Side chains at the interface between a minibinder and a RidA family protein

A leucine in a loop near the N terminus of the target, a RidA family protein, is the most distinctive residue of this site: a helix and both strands of a 76-residue minibinder gather around it. All structures and outcomes described here are computed, and none rests on a binding measurement.

Target sequence: MREAVATLSAPQAIGPYSQGIKVGNLVFISGQVGTDPETGALETGGIEIQTRRALKNLEAVVTGAGLELKDVVKVNVYLTDMGDFAAMNAVYREFFESPFPARCCVHVGDLAGDADVEIDAMAVGNPQPK

Starting binder sequence: MTEEEVQALADAGVARIQNSGLSLEEKVVVMRRAMKAVQELLDSEGLAGYRVYIFAIRSEDGKNVRWSSNITRKHQ

Structure prediction before any mutation:
């Protein structure tokens, strides 16, 4: 049985997708961009700001599924400019600790809404009711 | 106030809104206001290192919507 995660702390899904899907101990998180969940607008000011917002949005969805960022095991990072890799990575390391998730980081031609970065993830855990 | 006391207030507020006669759209509006109010309380009580999340879990058939809150430590 699968459940849809809908948190107020990440941008609302505006299409045929969920912010996240929980199936047993597995959580699949839709790609997050640097959109402010309150305004619906993409953060301005470059890759570091957008990466931080995307990761905050990702964390919000993981939290809504009853897990924590430490339960993330796989991350995909999509960049429209690989020259942004080092700056993206500097922000990324603030959110994750060893052992780090498996990760793929690739260049893409374009992202929705002119975003500079998109990040999706998978989490696995055994959340206990509290 | 402690983080645990703020969590208890958030839980009570979410439960009240959950059990109201409001429509789903109205609950979203009121939950967003509640989330902002709890965050302001955290910030004013020296708990600015914490963030409140309010979220819903929807069953596969869409008929069950359960609201929850969670307060967690920020990364920075």
């Amino acid at each position: 049985m699968r459940e849809a995660v809908a948190t107020l702390s990440a941008p609302q899904a505006i299409g045929p997708y969920s912010q996240g899907i929980k199936v047993g101990n597995l959580v699949f998180i839709s790609g997050q961009v640097g959109t402010d969940p309150e305004t619906g607008a993409l953060e301005t000011g470059g890759i570091e700001i957008q990466t931080r917002r995307a990761l905050k949005n990702l964390e919000a969805v993981v939290t809504g599924a009853g897990l924590e960022l430490k339960d993330v095991v796989k991350v995909n990072v999509y960049l429209t400019d690989m020259g942004d890799f080092a700056a993206m990575n500097a922000v990324y390391r603030e959110f994750f600790e060893s052992p780090f998730p498996a990760r793929c980081c690739v260049h893409v031609g374009d992202l929705a809404g002119d975003a500079d970065v998109e990040i999706d993830a998978m989490a696995v855990g055994n959340p206990q009711p509290k | 106030m402690t983080e645990e006391e703020v969590q208890a207030l958030a839980d009570a507020g979410v439960a009240r809104i959950q059990n109201s006669g409001l429509s789903l759209e109205e609950k979203v509006v009121v939950m967003r206001r509640a989330m902002k109010a709890v965050q302001e309380l955290l910030d004013s009580e020296g708990l600015a290192g914490y963030r409140v999340y309010i979220f819903a879990i929807r069953s596969e058939d869409g008929k069950n919507v359960r609201w929850s809150s969670n307060i967690t430590r920020k990364h920075q």

That leucine, target L8, touches binder R32, M35, I54 and W67. The binder's first strand pairs through its backbone with target A4, A6 and L8, while its second strand and tail lie by the target helix carrying E59 and T63. Swaps always name binder residues, and each variant is compared with the reference, the best design up to that point.

R58K changes a first-strand arginine whose backbone hydrogen bonds with that of target A4. If it is introduced, the predicted verdict for binding is improvement, and the variant becomes the reference. Lysine keeps the same bond and charge, so the contacts do not explain the gain.

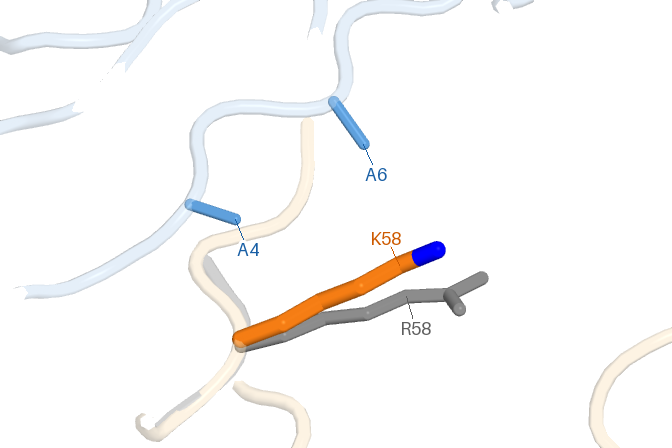
Binder R58K is shown by target A4 and A6, with the old side chain gray, the new one orange and target residues blue. The close-ups each come from a single predicted structure, whose polar contacts are dashed; only those that persist from model to model count as bonds in the text.

R32M/A56T replaces a helix arginine that rests on target L8 and hydrogen bonds to its backbone, and a strand alanine paired with target A6. The swaps leave the predicted hold looser than in the reference. No reliable complex emerges from the modelling, so neither swap can be singled out.

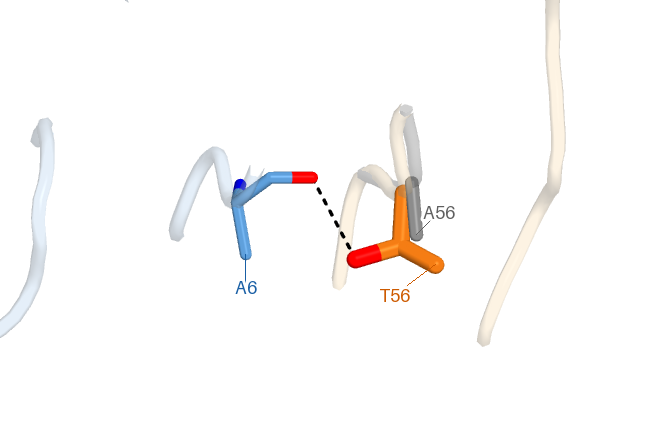
Binder A56T is shown by target A6.

R51L/H75K removes an arginine near the like-charged target R53, and a tail histidine that hydrogen bonds to target E59 and touches L69 and F95. In the prediction, the pair seems unfavorable to binding. The binder's placement is uncertain, but losing the histidine's contacts may outweigh any relief of repulsion.

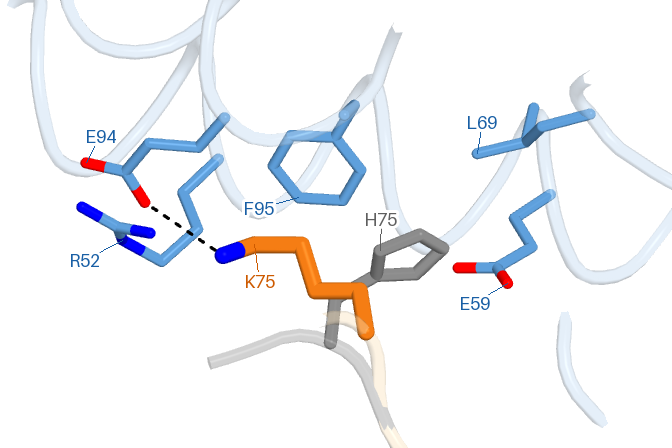
Binder H75K is shown with target R52, E59, L69, E94 and F95.

F55L/I57V shrinks two first-strand residues, the phenylalanine lying on target T7 and G64 and the isoleucine on E3 and V5. The variant shows greatly reduced predicted binding. Its position on the target is unresolved, though smaller side chains would plausibly cover this surface less well.

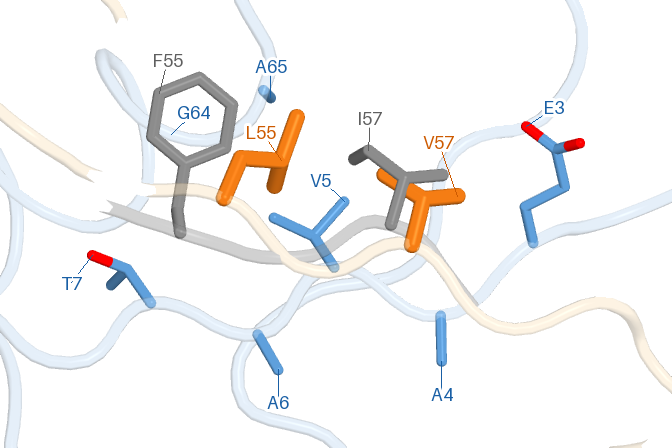
Binder F55L/I57V is shown with target E3 through T7, G64 and A65.

A56Y/N70R enlarges the alanine paired with target A6 and a second-strand asparagine touching target T63. When both are introduced, the modelled complex is far tighter, and both are carried forward. Y56 keeps the backbone bond and now also lies against A6, while R70 still meets T63. The ring probably adds buried surface, although the arginine may contribute too.

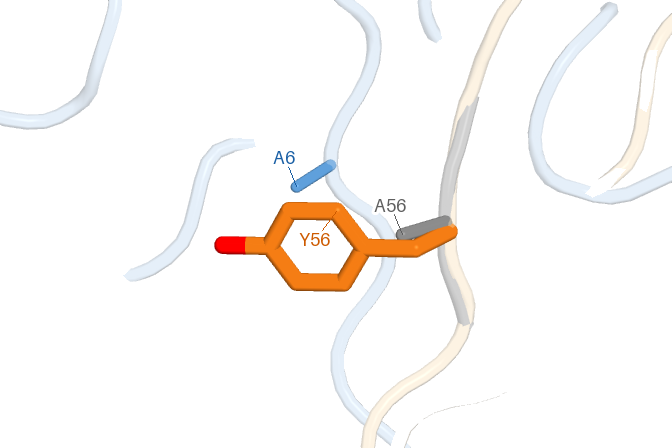
Binder A56Y is shown by target A6.

Y56L exchanges that ring over target A6 for an aliphatic side chain. The predicted interaction loses a great deal of strength against the reference. Leucine retains both the backbone bond and contact with A6, which suggests that the breadth or flatness of tyrosine matters beyond simple contact.

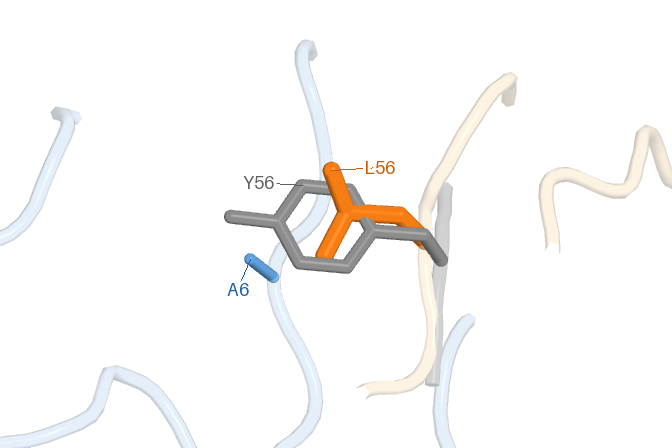
Binder Y56L is shown by target A6.

R33A/T72L alters a helix residue and a second-strand residue, neither in lasting contact with the target. The computed verdict is essentially no change, and the reference stands. A33 remains out of contact and L72 reaches target T63, but this nonpolar contact apparently adds little.

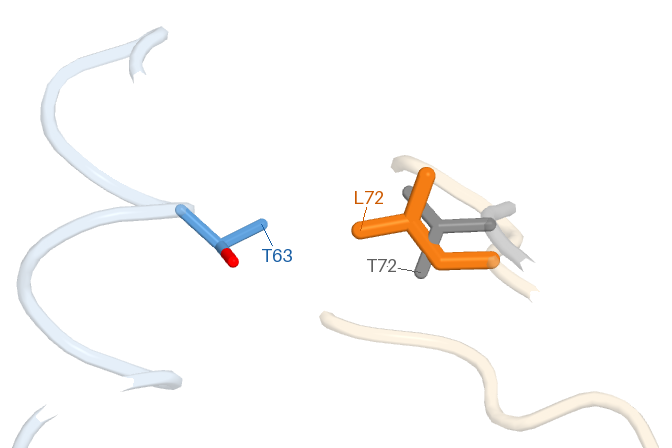
Binder T72L is shown by target T63.

M31I/F55L changes a helix methionine that grazes target L8, along with the phenylalanine over target T7 and G64. It leaves the predicted hold far looser, with no dependable arrangement of the two chains. Both variants containing F55L fare very poorly, which points toward a need for the ring, though neither tests that swap alone.

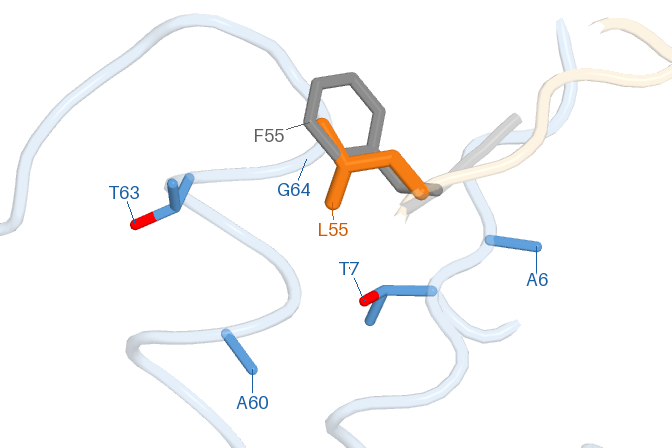
Binder F55L is shown with target A6, T7, A60, T63 and G64.

R51K/T72K puts lysine at two strand positions that have no persistent target contact in the reference. The pair seems favorable to predicted binding and joins the reference. K51 only brushes target S9, whereas K72 forms a salt bridge with target E59 and a hydrogen bond to T63. These polar contacts, which leucine could not offer, are the likelier source of the gain, though the swaps are not separated.

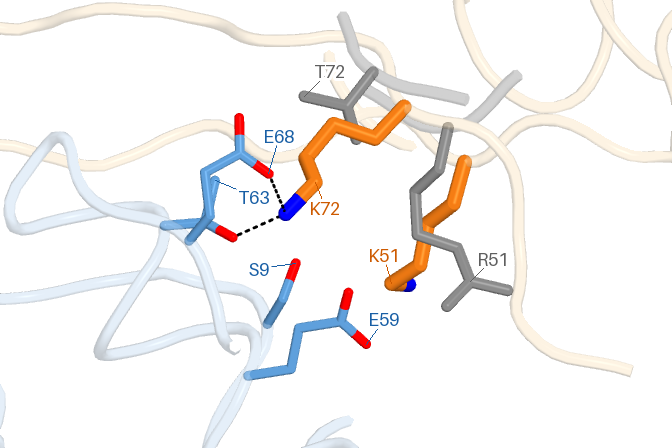
Binder R51K/T72K is shown with target S9, E59, T63 and E68.

R32K replaces the arginine that both covers target L8 and bonds to its backbone. The variant shows practically unchanged predicted binding and is not kept. Lysine still lies on L8 without the hydrogen bond, so that bond appears dispensable when a long, positive side chain remains.

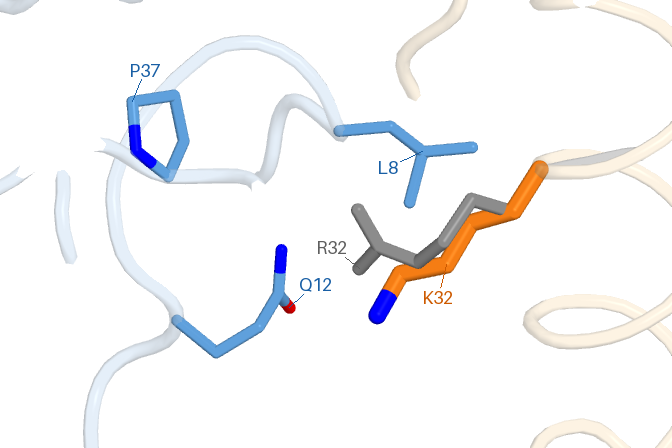
Binder R32K is shown with target L8, Q12 and P37.

E60M/Q76R changes a loop glutamate that touches target M1 and R2 and binds the R2 backbone through both its side chain and its own backbone, plus the terminal glutamine, which skims target R52 and E94. With these swaps, the modelled complex is weaker. M60 touches R2 but loses the hydrogen bonds and M1, and a new salt bridge from R76 to target E94 apparently fails to compensate.

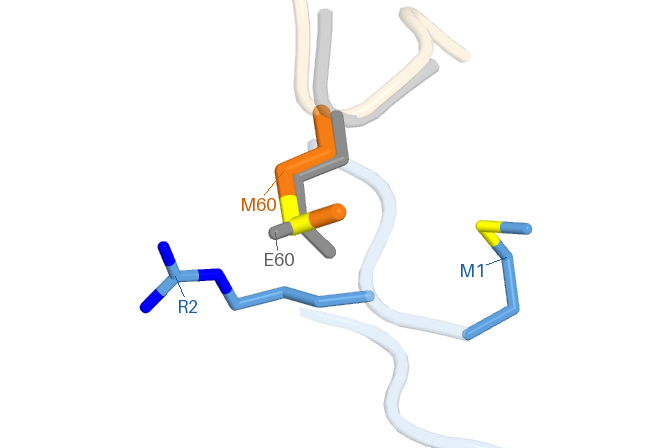
Binder E60M is shown with target M1 and R2.

K36A/Y53R swaps a helix lysine without a regular target partner and a first-strand tyrosine lying across target S9, A60 and T63. The predicted interaction loses much of its strength. A36 gains no contact, and the new arginine keeps S9 and A60 but misses T63. Binder I57 also leaves target V5, and binder K72 loses its bond to T63, so the tyrosine may help seat the wider interface.

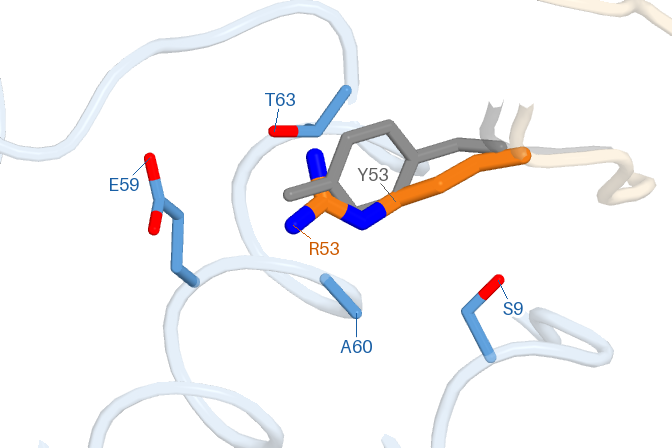
Binder Y53R is shown with target S9, E59, A60 and T63.

R32F/E60L puts nonpolar residues in place of the arginine on target L8 and the glutamate at target M1 and R2. The predicted verdict is impairment. F32 stays on L8, L60 keeps only the backbone pairing with R2, and binder H75 gains packing against target E59. Both swapped side chains give up hydrogen bonds; since R32K tolerates that loss, position 60 is the likelier cause, though the ring at 32 may also cost something.

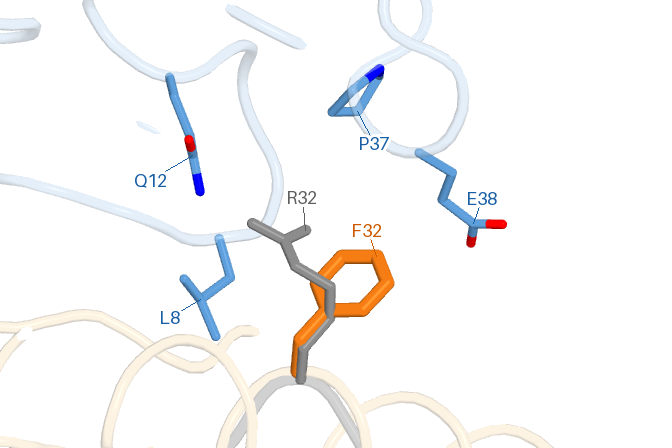
Binder R32F is shown with target L8, Q12, P37 and E38.

Y56V/K58Q changes the tyrosine over target A6 and the lysine paired with target A4. It leaves the computed hold much looser. Both backbone bonds survive, and binder I54 adds one to target T7, but V56 no longer rests on A6 and binder I57 parts from target V5. Strand pairing thus seems insufficient without side-chain packing.

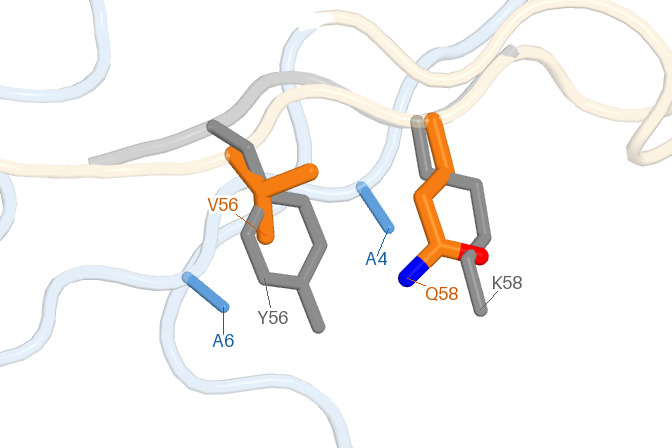
Binder Y56V/K58Q is shown with target A4 and A6.

M35F places a ring where a helix methionine sits against target L8. In the model, it seems strongly unfavorable to binding. F35 loses L8 and only grazes target S9 and E38, although binder I54 gains a backbone bond to target T7. Flexible methionine can probably fit against the leucine where a rigid ring cannot.

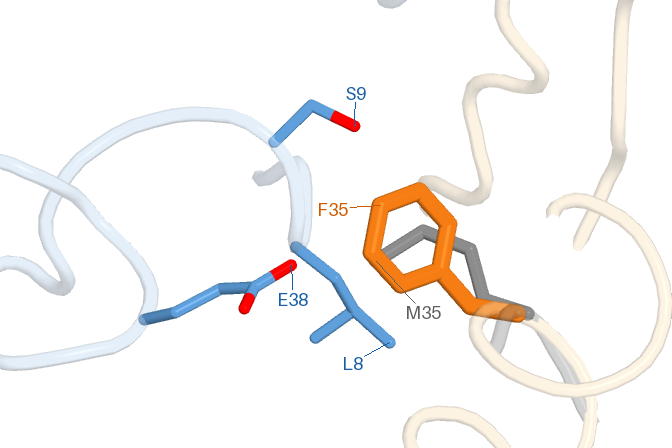
Binder M35F is shown with target L8, S9 and E38.

I57Y/K58R enlarges the isoleucine on target E3 and V5 and restores arginine opposite target A4. The variant shows sharply reduced predicted binding. Y57 keeps the old partners, reaches target A65 and bonds to the backbone of G64, while R58 stays paired with A4. Binder H75 trades its bond with target E59 for one to the E94 backbone. The larger ring may shift the binder, and arginine is already the less favored residue at 58.

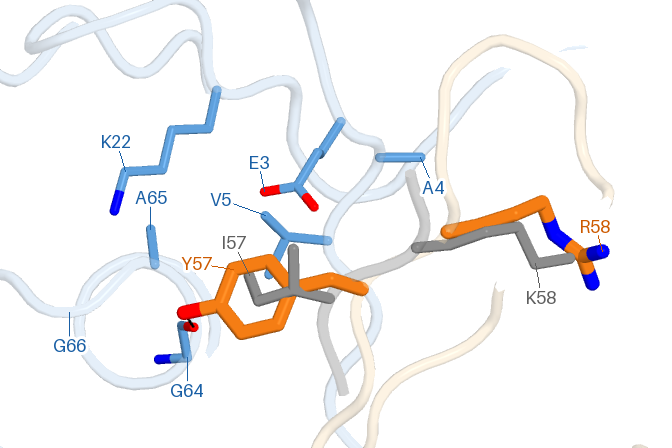
Binder I57Y/K58R is shown with target E3, A4, V5, K22 and G64 through G66.

Y53E/E60D makes the tyrosine on target S9, A60 and T63 acidic and shortens the glutamate at target M1 and R2. When both are introduced, the predicted complex is far weaker. E53 loses T63, and D60 gains a salt bridge with R2 but gives up M1 and the side-chain bond to the R2 backbone. Either charge at 53 accompanies a large loss, suggesting a need for the ring, though each comes with a second swap.

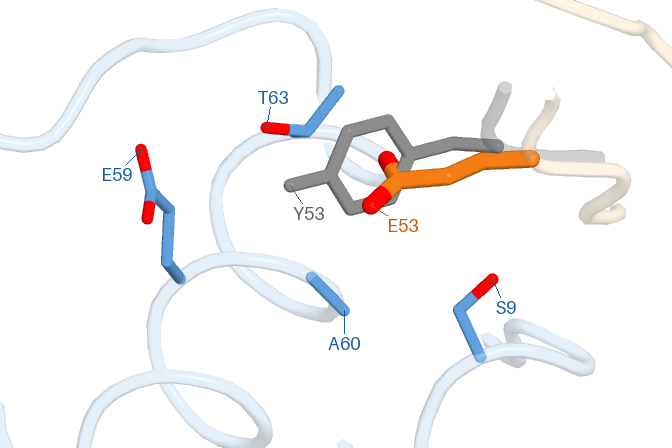
Binder Y53E is shown with target S9, E59, A60 and T63.

Y56V/K72N replaces the tyrosine on target A6 and the lysine that engages target E59 and T63. The modelled interaction falls far below the strength of the reference. Valine does touch A6 here, but N72 merely skims T63, the salt bridge is gone, and binder I57 again leaves target V5. Losses at both positions probably contribute.

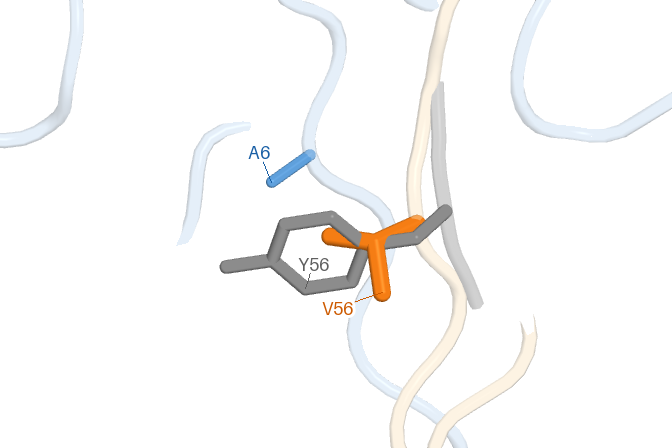
Binder Y56V is shown by target A6.

The best design overall carries R51K/A56Y/R58K/N70R/T72K. It is predicted to bind far better than the start, and its interface is modelled with confidence.

Final binder sequence: MTEEEVQALADAGVARIQNSGLSLEEKVVVMRRAMKAVQELLDSEGLAGYKVYIFYIKSEDGKNVRWSSRIKRKHQ

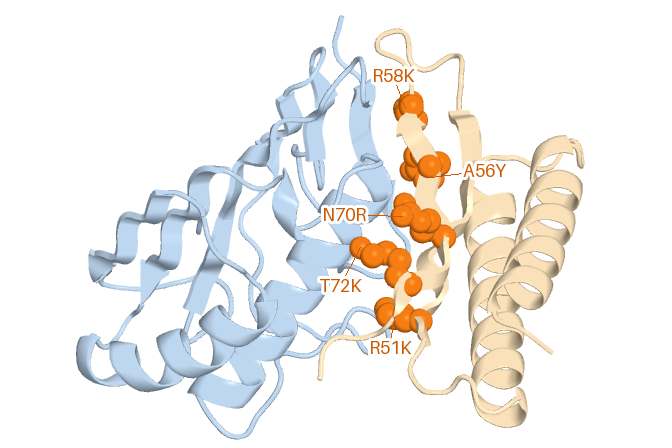
The final complex is shown with the target pale blue, the binder pale orange and the side chains that differ from the start as orange spheres.

Against this target, the predictions favor a binder strand paired with target A4, A6 and L8 and furnished with closely fitting side chains. Tyrosine at binder position 56, over target A6, and methionine at 35, against target L8, have support from single swaps. Combined swaps suggest keeping aromatic rings at 53 and 55 and isoleucine at 57. Binder I54 and W67 also meet L8 but are untested.

Around this core, the predictions favor lysine at 58, glutamate at 60 for the backbone of target R2, and lysine at 72 and histidine at 75 near target E59, with either arginine or lysine at 32. They argue against aliphatic replacements at 56, a ring at 35 and, less directly, charge at 53 or extra bulk at 57. A new salt bridge or hydrogen bond is not expected to help reliably when it comes at the expense of existing contacts.